# Fitting a minibinder to 4-carboxymuconolactone decarboxylase

How do you grip a surface that mixes exposed hydrophobic side chains with polar groups? This site on bacterial 4-carboxymuconolactone decarboxylase offers both, spread over helices and loops. A binder must cover the greasy parts while replacing the hydrogen bonds to water that it displaces.

Target sequence: MTVRVAGEGWGMPLIDQKTKALISIAIDQMALNVTGEGNPFGAHVDMALKQGVTYEELEELIIFASAYTGFNKGATTMGALNKLRHERGDI

Starting minibinder, 93 residues: GEARIAELKVILVGLNAEYAPYDAKLSPYDAELTGLNAQIQAEKSKVNKKELKREFRRVFGKHVAVASEALPVLDAIHKSTAELEREIAALNN

Predicted structure:
């Protein structure tokens, strides 16, 4: 059994990194923490992409989550995703 | 300090005024998509459901376009709000 120290939730073993990244993005959408100084959205998207998540899967997540967050938050999050795709050169 | 706090409050009034027309454009799309989603879930005809899903995607695309246009103003609001919160915290410590 591996004991986790100092609240490093990303290192906890039962939920894999891909799932954690997707959950984090849905939380960012609900909190609308996808723009502004210090927002974590770009880092969470990068983590998801490193785990093999595609942009198409991220789009599906945002649309799916919109039923729970409302479509204003979904549309804004999709806009933020599109901005990140452009900035990263992935368009 | 207090001078910067007053300045940020004025900036935020202006930014919120810039955002208001976007908010007015976004709200009808939100209502329309909510209605379309409910119609899709209730629809039993495969042909009609396919038509509703196509309309949903069309409207969502327009919603995203407006949200994307508004994004720089929203970004500025969030940045100014964060700075204001830091300035207030600095006075209280």
């Amino acid at each position: 059994m591996t004991v986790r120290v100092a609240g490093e939730g990303w290192g906890m073993p039962l939920i894999d990194q891909k799932t954690k990244a997707l959950i984090s993005i849905a939380i960012d959408q609900m909190a609308l923490n996808v723009t502004g100084e210090g927002n974590p959205f770009g880092a969470h998207v990068d983590m998801a992409l490193k785990q093999g998540v595609t942009y198409e899967e991220l789009e599906e997540l945002i649309i799916f989550a919109s039923a729970y967050t409302g479509f204003n938050k979904g549309a804004t999050t999709m806009g933020a995703l599109n901005k990140l795709r452009h900035e990263r050169g992935d368009i | 300090g207090e001078a910067r706090i007053a300045e940020l409050k004025v900036i935020l009034v202006g930014l919120n005024a810039e955002y208001a027309p976007y908010d007015a454009k976004l709200s009808p799309y939100d209502a329309e998509l909510t209605g379309l989603n409910a119609q899709i879930q209730a629809e039993k005809s495969k042909v009609n459901k396919k038509e509703l899903k196509r309309e949903f995607r069309r409207v969502f695309g327009k919603h995203v376009a407006v949200a994307s246009e508004a994004l720089p103003v929203l970004d500025a609001i969030h940045k100014s709000t964060a700075e204001l919160e830091r300035e207030i915290a600095a006075l209280n410590n």

The binder's first helix meets target Phe71 and Asn72. Its second runs across the target's helical surface, past Ile63 and Ala75, to the loop around Thr35. All structures and effects here are computed, and none has been confirmed by experiment. Each candidate mutates the current lead, the best binder design so far, and is compared with it.

## Phe60Glu

Binder Phe60 rests against target Ile63, Phe71, Gly74, Ala75 and Met78. Replacing it with glutamate is predicted to impair binding severely, and no reliable complex emerges. The likely cost is trading a broad hydrophobic contact for a poorly solvated charge.

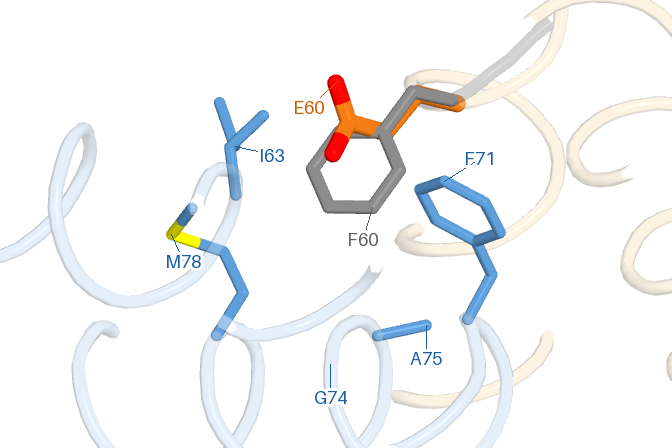
Phe60Glu overlaid on the earlier pose near Ile63, Phe71 and Met78, with the old side chain gray, the new one orange and target residues blue. Each close-up shows one of several predicted models, with close polar atoms joined by dashes; the text follows the consensus of the predictions, so the two can differ.

## His78Phe

Binder His78 touches target Thr35 and hydrogen-bonds to its backbone. The phenylalanine candidate is expected to be a stronger binder and becomes the lead. The new ring contacts target Leu32, Thr35 and Gly36, and binder Leu71 now also reaches Thr35. Wider nonpolar coverage apparently outweighs the lost hydrogen bond.

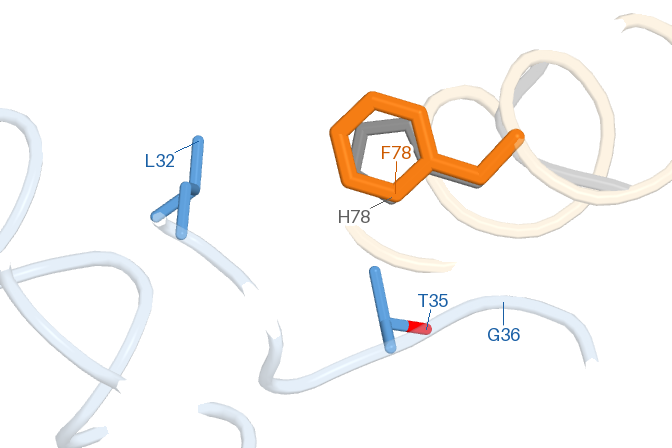
His78Phe beside target Leu32, Thr35 and Gly36.

## Leu71Ala

Binder Leu71 spans target Thr35 and Ala80. Trimming it to alanine is predicted to impair binding sharply, leaving no dependable pose. A methyl group is probably too short to bridge the loop and helix.

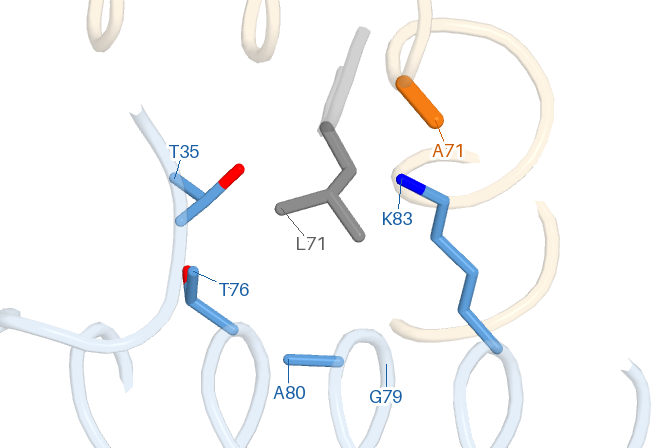
Leu71Ala overlaid on the earlier pose near target Thr35 and Ala80.

## Asn37His and His63Asn

Binder Asn37 grazes target Ala67 and Phe71, while binder His63 contacts Phe71, Asn72 and Ala75 and hydrogen-bonds to Asn72. Together, the mutations are predicted to improve binding, and both are kept.

His37 sits more fully against target Ala67 and Phe71. Asn63 preserves the Asn72 bond and Ala75 contact, and binder Leu26 gains a backbone hydrogen bond to Asn72. Either mutation could be responsible.

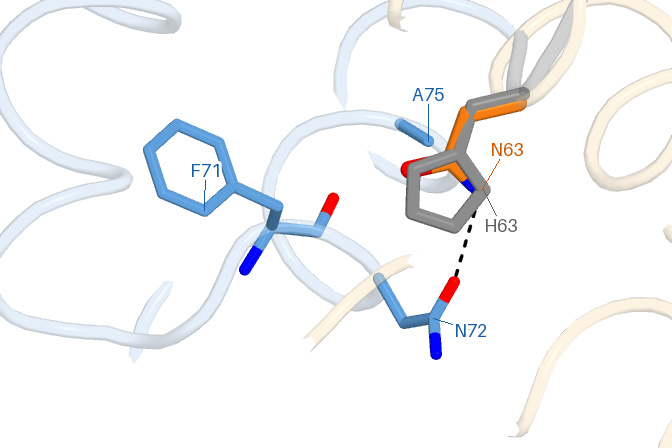
His63Asn with target Phe71, Asn72 and Ala75.

## Glu85Lys

Binder Glu85 has no lasting contact with the target. With lysine there, the candidate is expected to be a stronger binder and takes the lead. Lys85 makes no steady contact either, so the contacts do not explain the gain.

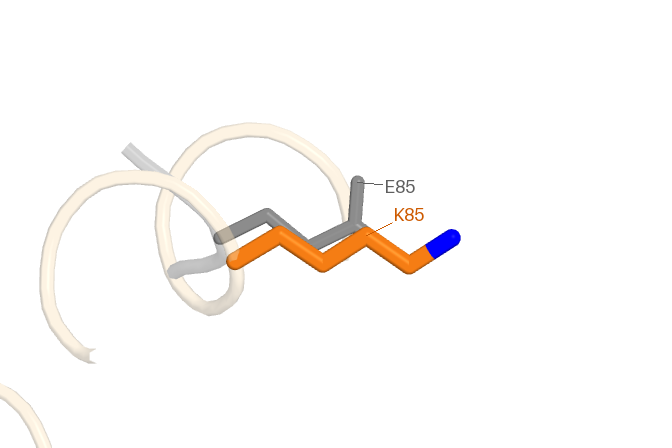
Glu85Lys, with no target residue near enough to draw.

## Ala67Glu

Binder Ala67 lies against target Ala75. Glutamate is expected to make a much weaker binder, even though it keeps that contact and adds a hydrogen bond to target Thr76. That bond may not repay the cost of squeezing a charge between helices.

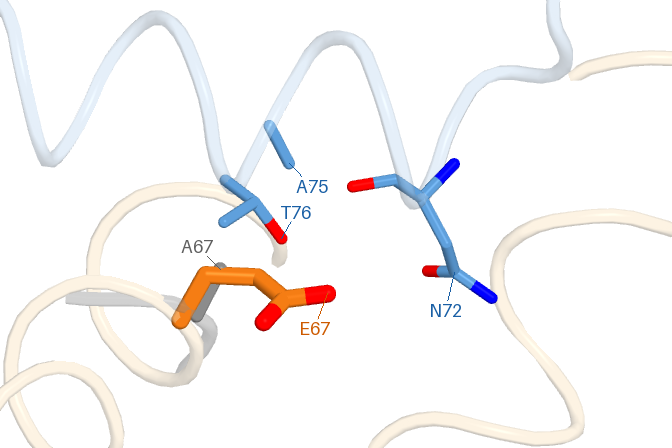
Ala67Glu near target Asn72, Ala75 and Thr76.

## Leu26Met

Binder Leu26 makes a backbone hydrogen bond to target Asn72. Methionine leaves predicted binding essentially unchanged, so leucine stays. The bond survives, as suits a main-chain interaction, and added contacts from Met26 to Asn72 and binder Leu71 to target Lys83 bring no evident benefit.

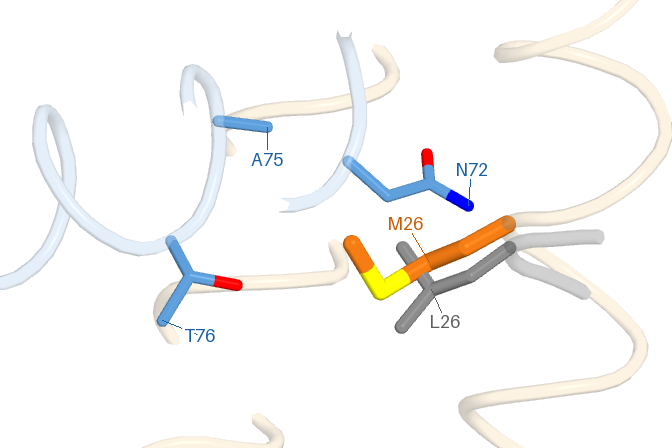
Leu26Met near target Asn72, Ala75 and Thr76.

## Leu33Phe

Binder Leu33 leans on target Phe71. Switching to phenylalanine is predicted to impair binding. The ring touches the same residue and gains no other partner, so perhaps its rigid bulk simply fits less well.

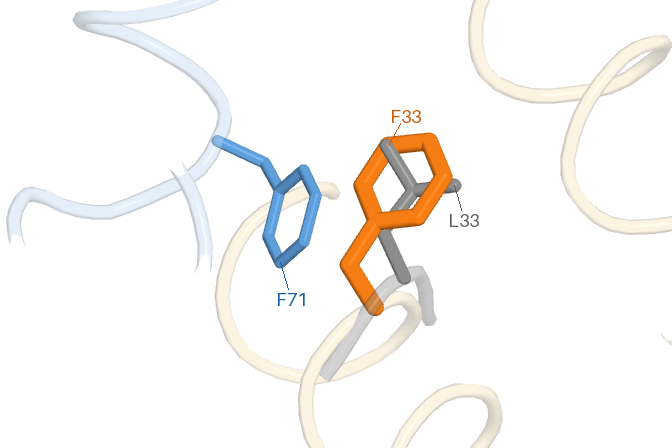
Leu33Phe beside target Phe71.

## Tyr29Phe, Leu74Ile and Lys79Asn

On the binder, Tyr29 brushes target Asn72, Leu74 contacts Thr35, and Lys79 lies along Gly36 and Glu37. This combination is expected to be a weaker binder.

Phe29 remains peripheral, Ile74 only skims Thr35 and Thr76, and Asn79 adds a hydrogen bond to Glu37's backbone. Looser packing or the lost positive charge near Glu37 could be at fault.

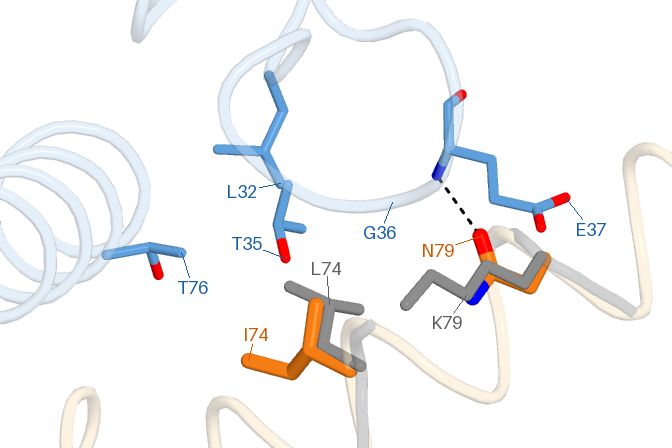
Lys79Asn and Leu74Ile around target Thr35, Gly36 and Glu37.

## Leu26Tyr and Leu33Val

These mutations replace the binder leucines that bond to target Asn72 through the backbone and cover Phe71. The pair is predicted to impair binding greatly.

Val33 still meets Phe71, but Tyr26 loses the Asn72 bond and merely brushes Thr76. Hydrogen bonds from binder Asp30 to Phe71's backbone and from binder Asn63 to Asn72 also vanish, suggesting that one or both changes shift the fit.

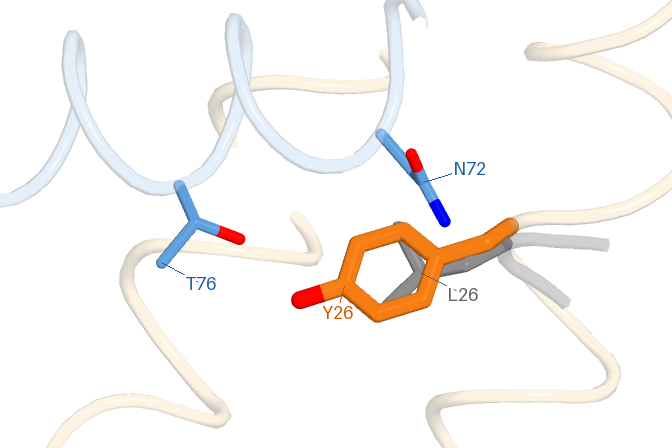
Leu26Tyr near target Asn72 and Thr76.

## Asn63Ile and Leu71Met

Binder Asn63 bonds to target Asn72 and touches Ala75, while binder Leu71 contacts Thr35 and Ala80. Changing both is expected to give a weaker binder.

Met71 extends its reach to target Thr76 and Gly79, and Ile63 meets Phe71 and Ala75. However, Asn72 loses its bonds to binder positions 63 and 26, and binder Phe60 slips off Gly74 and Ala75. Those losses plausibly outweigh the added packing, though neither mutation can be singled out.

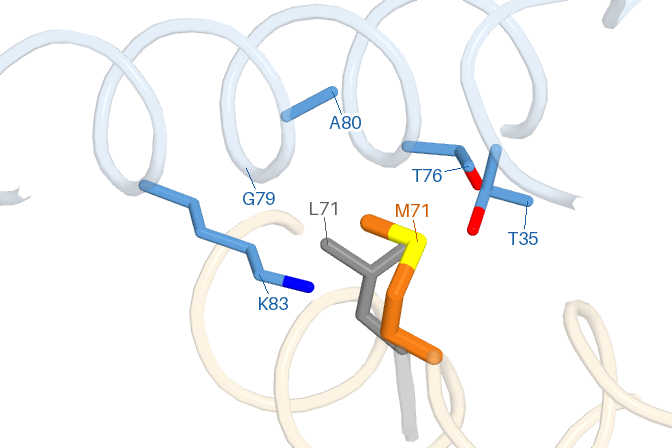
Leu71Met among target Thr35, Thr76, Gly79, Ala80 and Lys83.

## Asp75Gln

Binder Asp75 hydrogen-bonds to target Thr35 and the backbone of Gly36. Glutamine is predicted to impair binding. It still touches Thr35 but bonds to target Lys83 instead, suggesting that the short carboxylate's hold on the loop is worth more.

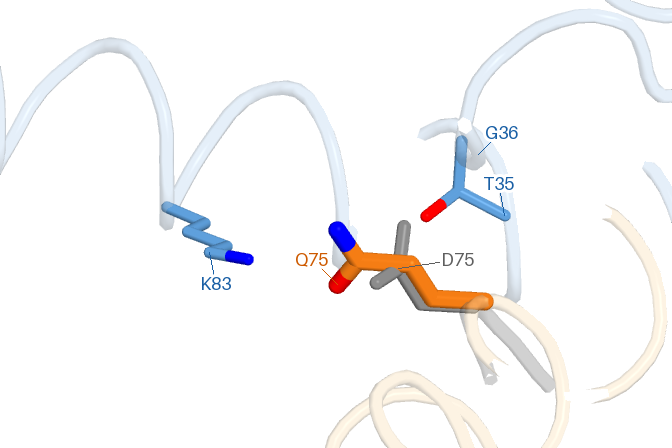
Asp75Gln with target Thr35, Gly36 and Lys83.

## Leu74His and Asp75Gly

Binder Leu74 covers target Thr35, while Asp75 bonds to Thr35 and Gly36. With both replaced, the candidate is expected to be a far weaker binder.

His74 contacts target Leu32, and Gly75 has no side chain to make aspartate's bonds. Binder Phe78 leaves Thr35, and Lys79 leaves Gly36 and Glu37. The grip on the loop seems to unravel, perhaps partly because glycine also destabilizes helices.

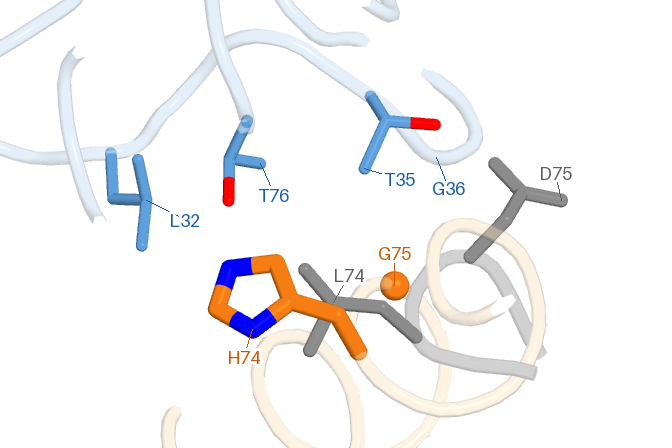
Leu74His and Asp75Gly near target Leu32, Thr35 and Gly36.

## Leu74Asp

Here binder Leu74, which rests on target Thr35, changes alone. Aspartate is predicted to impair binding heavily. It scarcely reaches Thr35 or Thr76, and binder Leu71 loses Thr35 and Ala80. Leucine's nonpolar shape probably helps seat this whole stretch of helix.

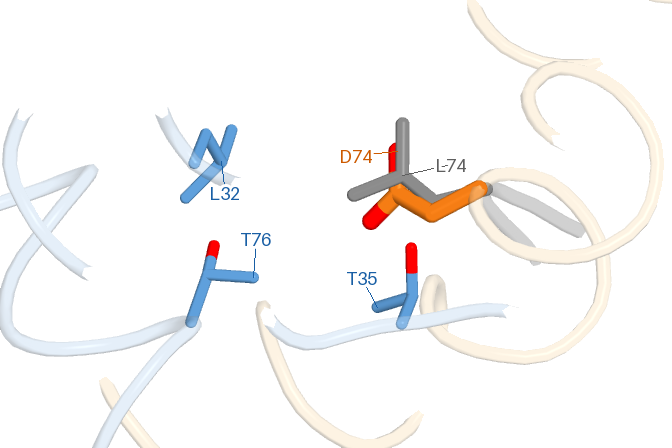
Leu74Asp near target Leu32, Thr35 and Thr76.

## Ser27Asn, Asp30Glu and Phe56Leu

Binder Ser27 grazes target Asn72, Asp30 bonds to Phe71's backbone, and Phe56 contacts target Ile63 and Phe71. The combined change is predicted to improve binding and becomes the lead.

Glu30 lies along target Gly70, Phe71 and Asn72, bonding to the backbones of the latter two and to Asn72's side chain. Asn27 stays marginal, and Leu56 retains only Phe71. Glutamate's longer reach is an appealing explanation, but it is not tested alone.

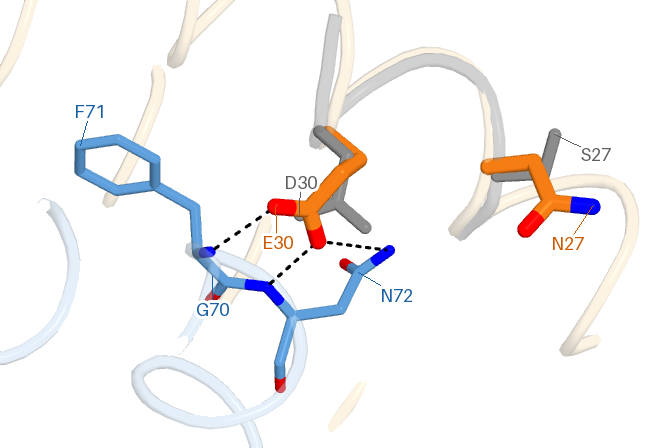
Asp30Glu and Ser27Asn beside target Gly70, Phe71 and Asn72.

## Glu30Gly, Leu33Ile and Lys79His

Binder Glu30 bonds to target Phe71 and Asn72, Leu33 covers Phe71, and Lys79 touches Gly36 and Glu37. This candidate is expected to be a drastically weaker binder, with no credible docked arrangement. Losing Glu30's hydrogen bonds is a likely contributor, although the other mutations may share the blame.

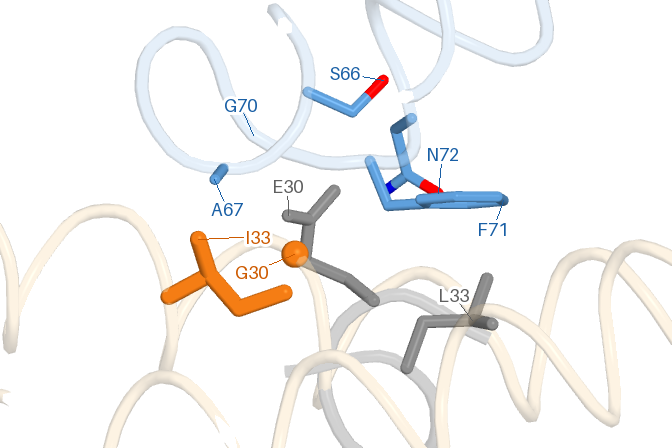
Glu30Gly and Leu33Ile near target Gly70, Phe71 and Asn72.

## Lys79Arg

Binder Lys79 runs alongside target Gly36 and Glu37. Arginine makes little difference to predicted binding, and lysine is retained. The contacts are the same, consistent with either long, positive side chain suiting this spot.

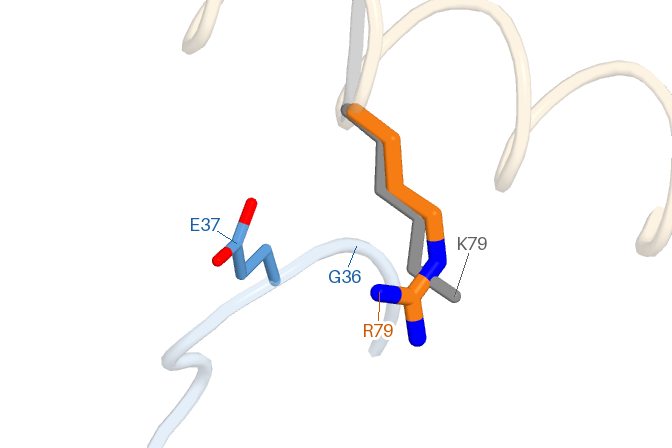
Lys79Arg beside target Gly36 and Glu37.

## Asn63Phe

Binder Asn63 hydrogen-bonds to target Asn72 and touches Ala75. Phenylalanine is predicted to impair binding profoundly, and the complex can no longer be placed with confidence. Histidine and asparagine can both bond to Asn72, whereas phenylalanine cannot and may also crowd it.

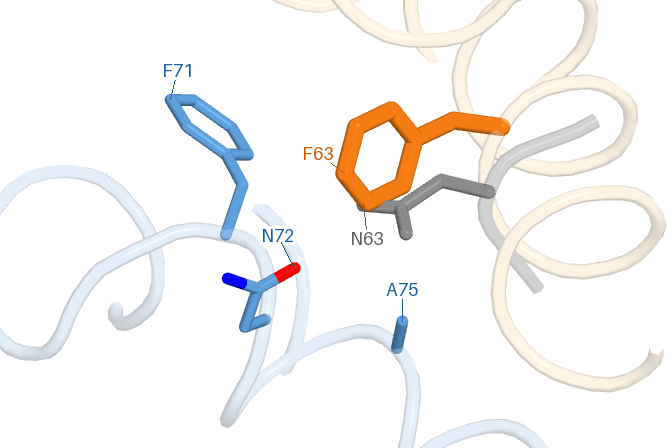
Asn63Phe with target Phe71, Asn72 and Ala75.

## What this target wants

The best design carries Ser27Asn, Asp30Glu, Asn37His, Phe56Leu, His63Asn, His78Phe and Glu85Lys. It has a confidently modelled interface and is expected to be a much stronger binder than the starting design.

Final sequence: GEARIAELKVILVGLNAEYAPYDAKLNPYEAELTGLHAQIQAEKSKVNKKELKRELRRVFGKNVAVASEALPVLDAIFKSTAELKREIAALNN

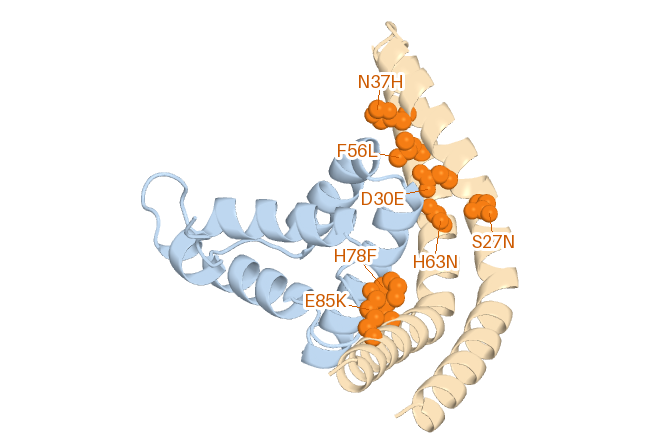
The final complex, with the target pale blue, the binder pale orange and side chains that differ from the start as orange spheres.

On the target's helical face, the predictions favor hydrophobic cover: binder Phe60 over the patch from Ile63 to Met78, leucine at binder position 33 against Phe71, and a small alanine at binder position 67 against Ala75. Around target Asn72 they favor hydrogen-bonding partners, supplied in the best design by Glu30, Asn63 and the backbone of Leu26.

At the target's Thr35 loop, they favor nonpolar packing from binder Leu71, Leu74 and Phe78, with Asp75 providing hydrogen bonds. Lysine or arginine suits binder position 79, near target Glu37, which also forms a salt bridge with binder Arg86 in the final model.

The predictions argue against acidic side chains at binder positions 60, 67 and 74, shortening Leu71, putting phenylalanine at 33 or 63, and giving up Asp75's bonds to the loop. An added contact is a poor trade when it disturbs the packing and hydrogen bonds already in place.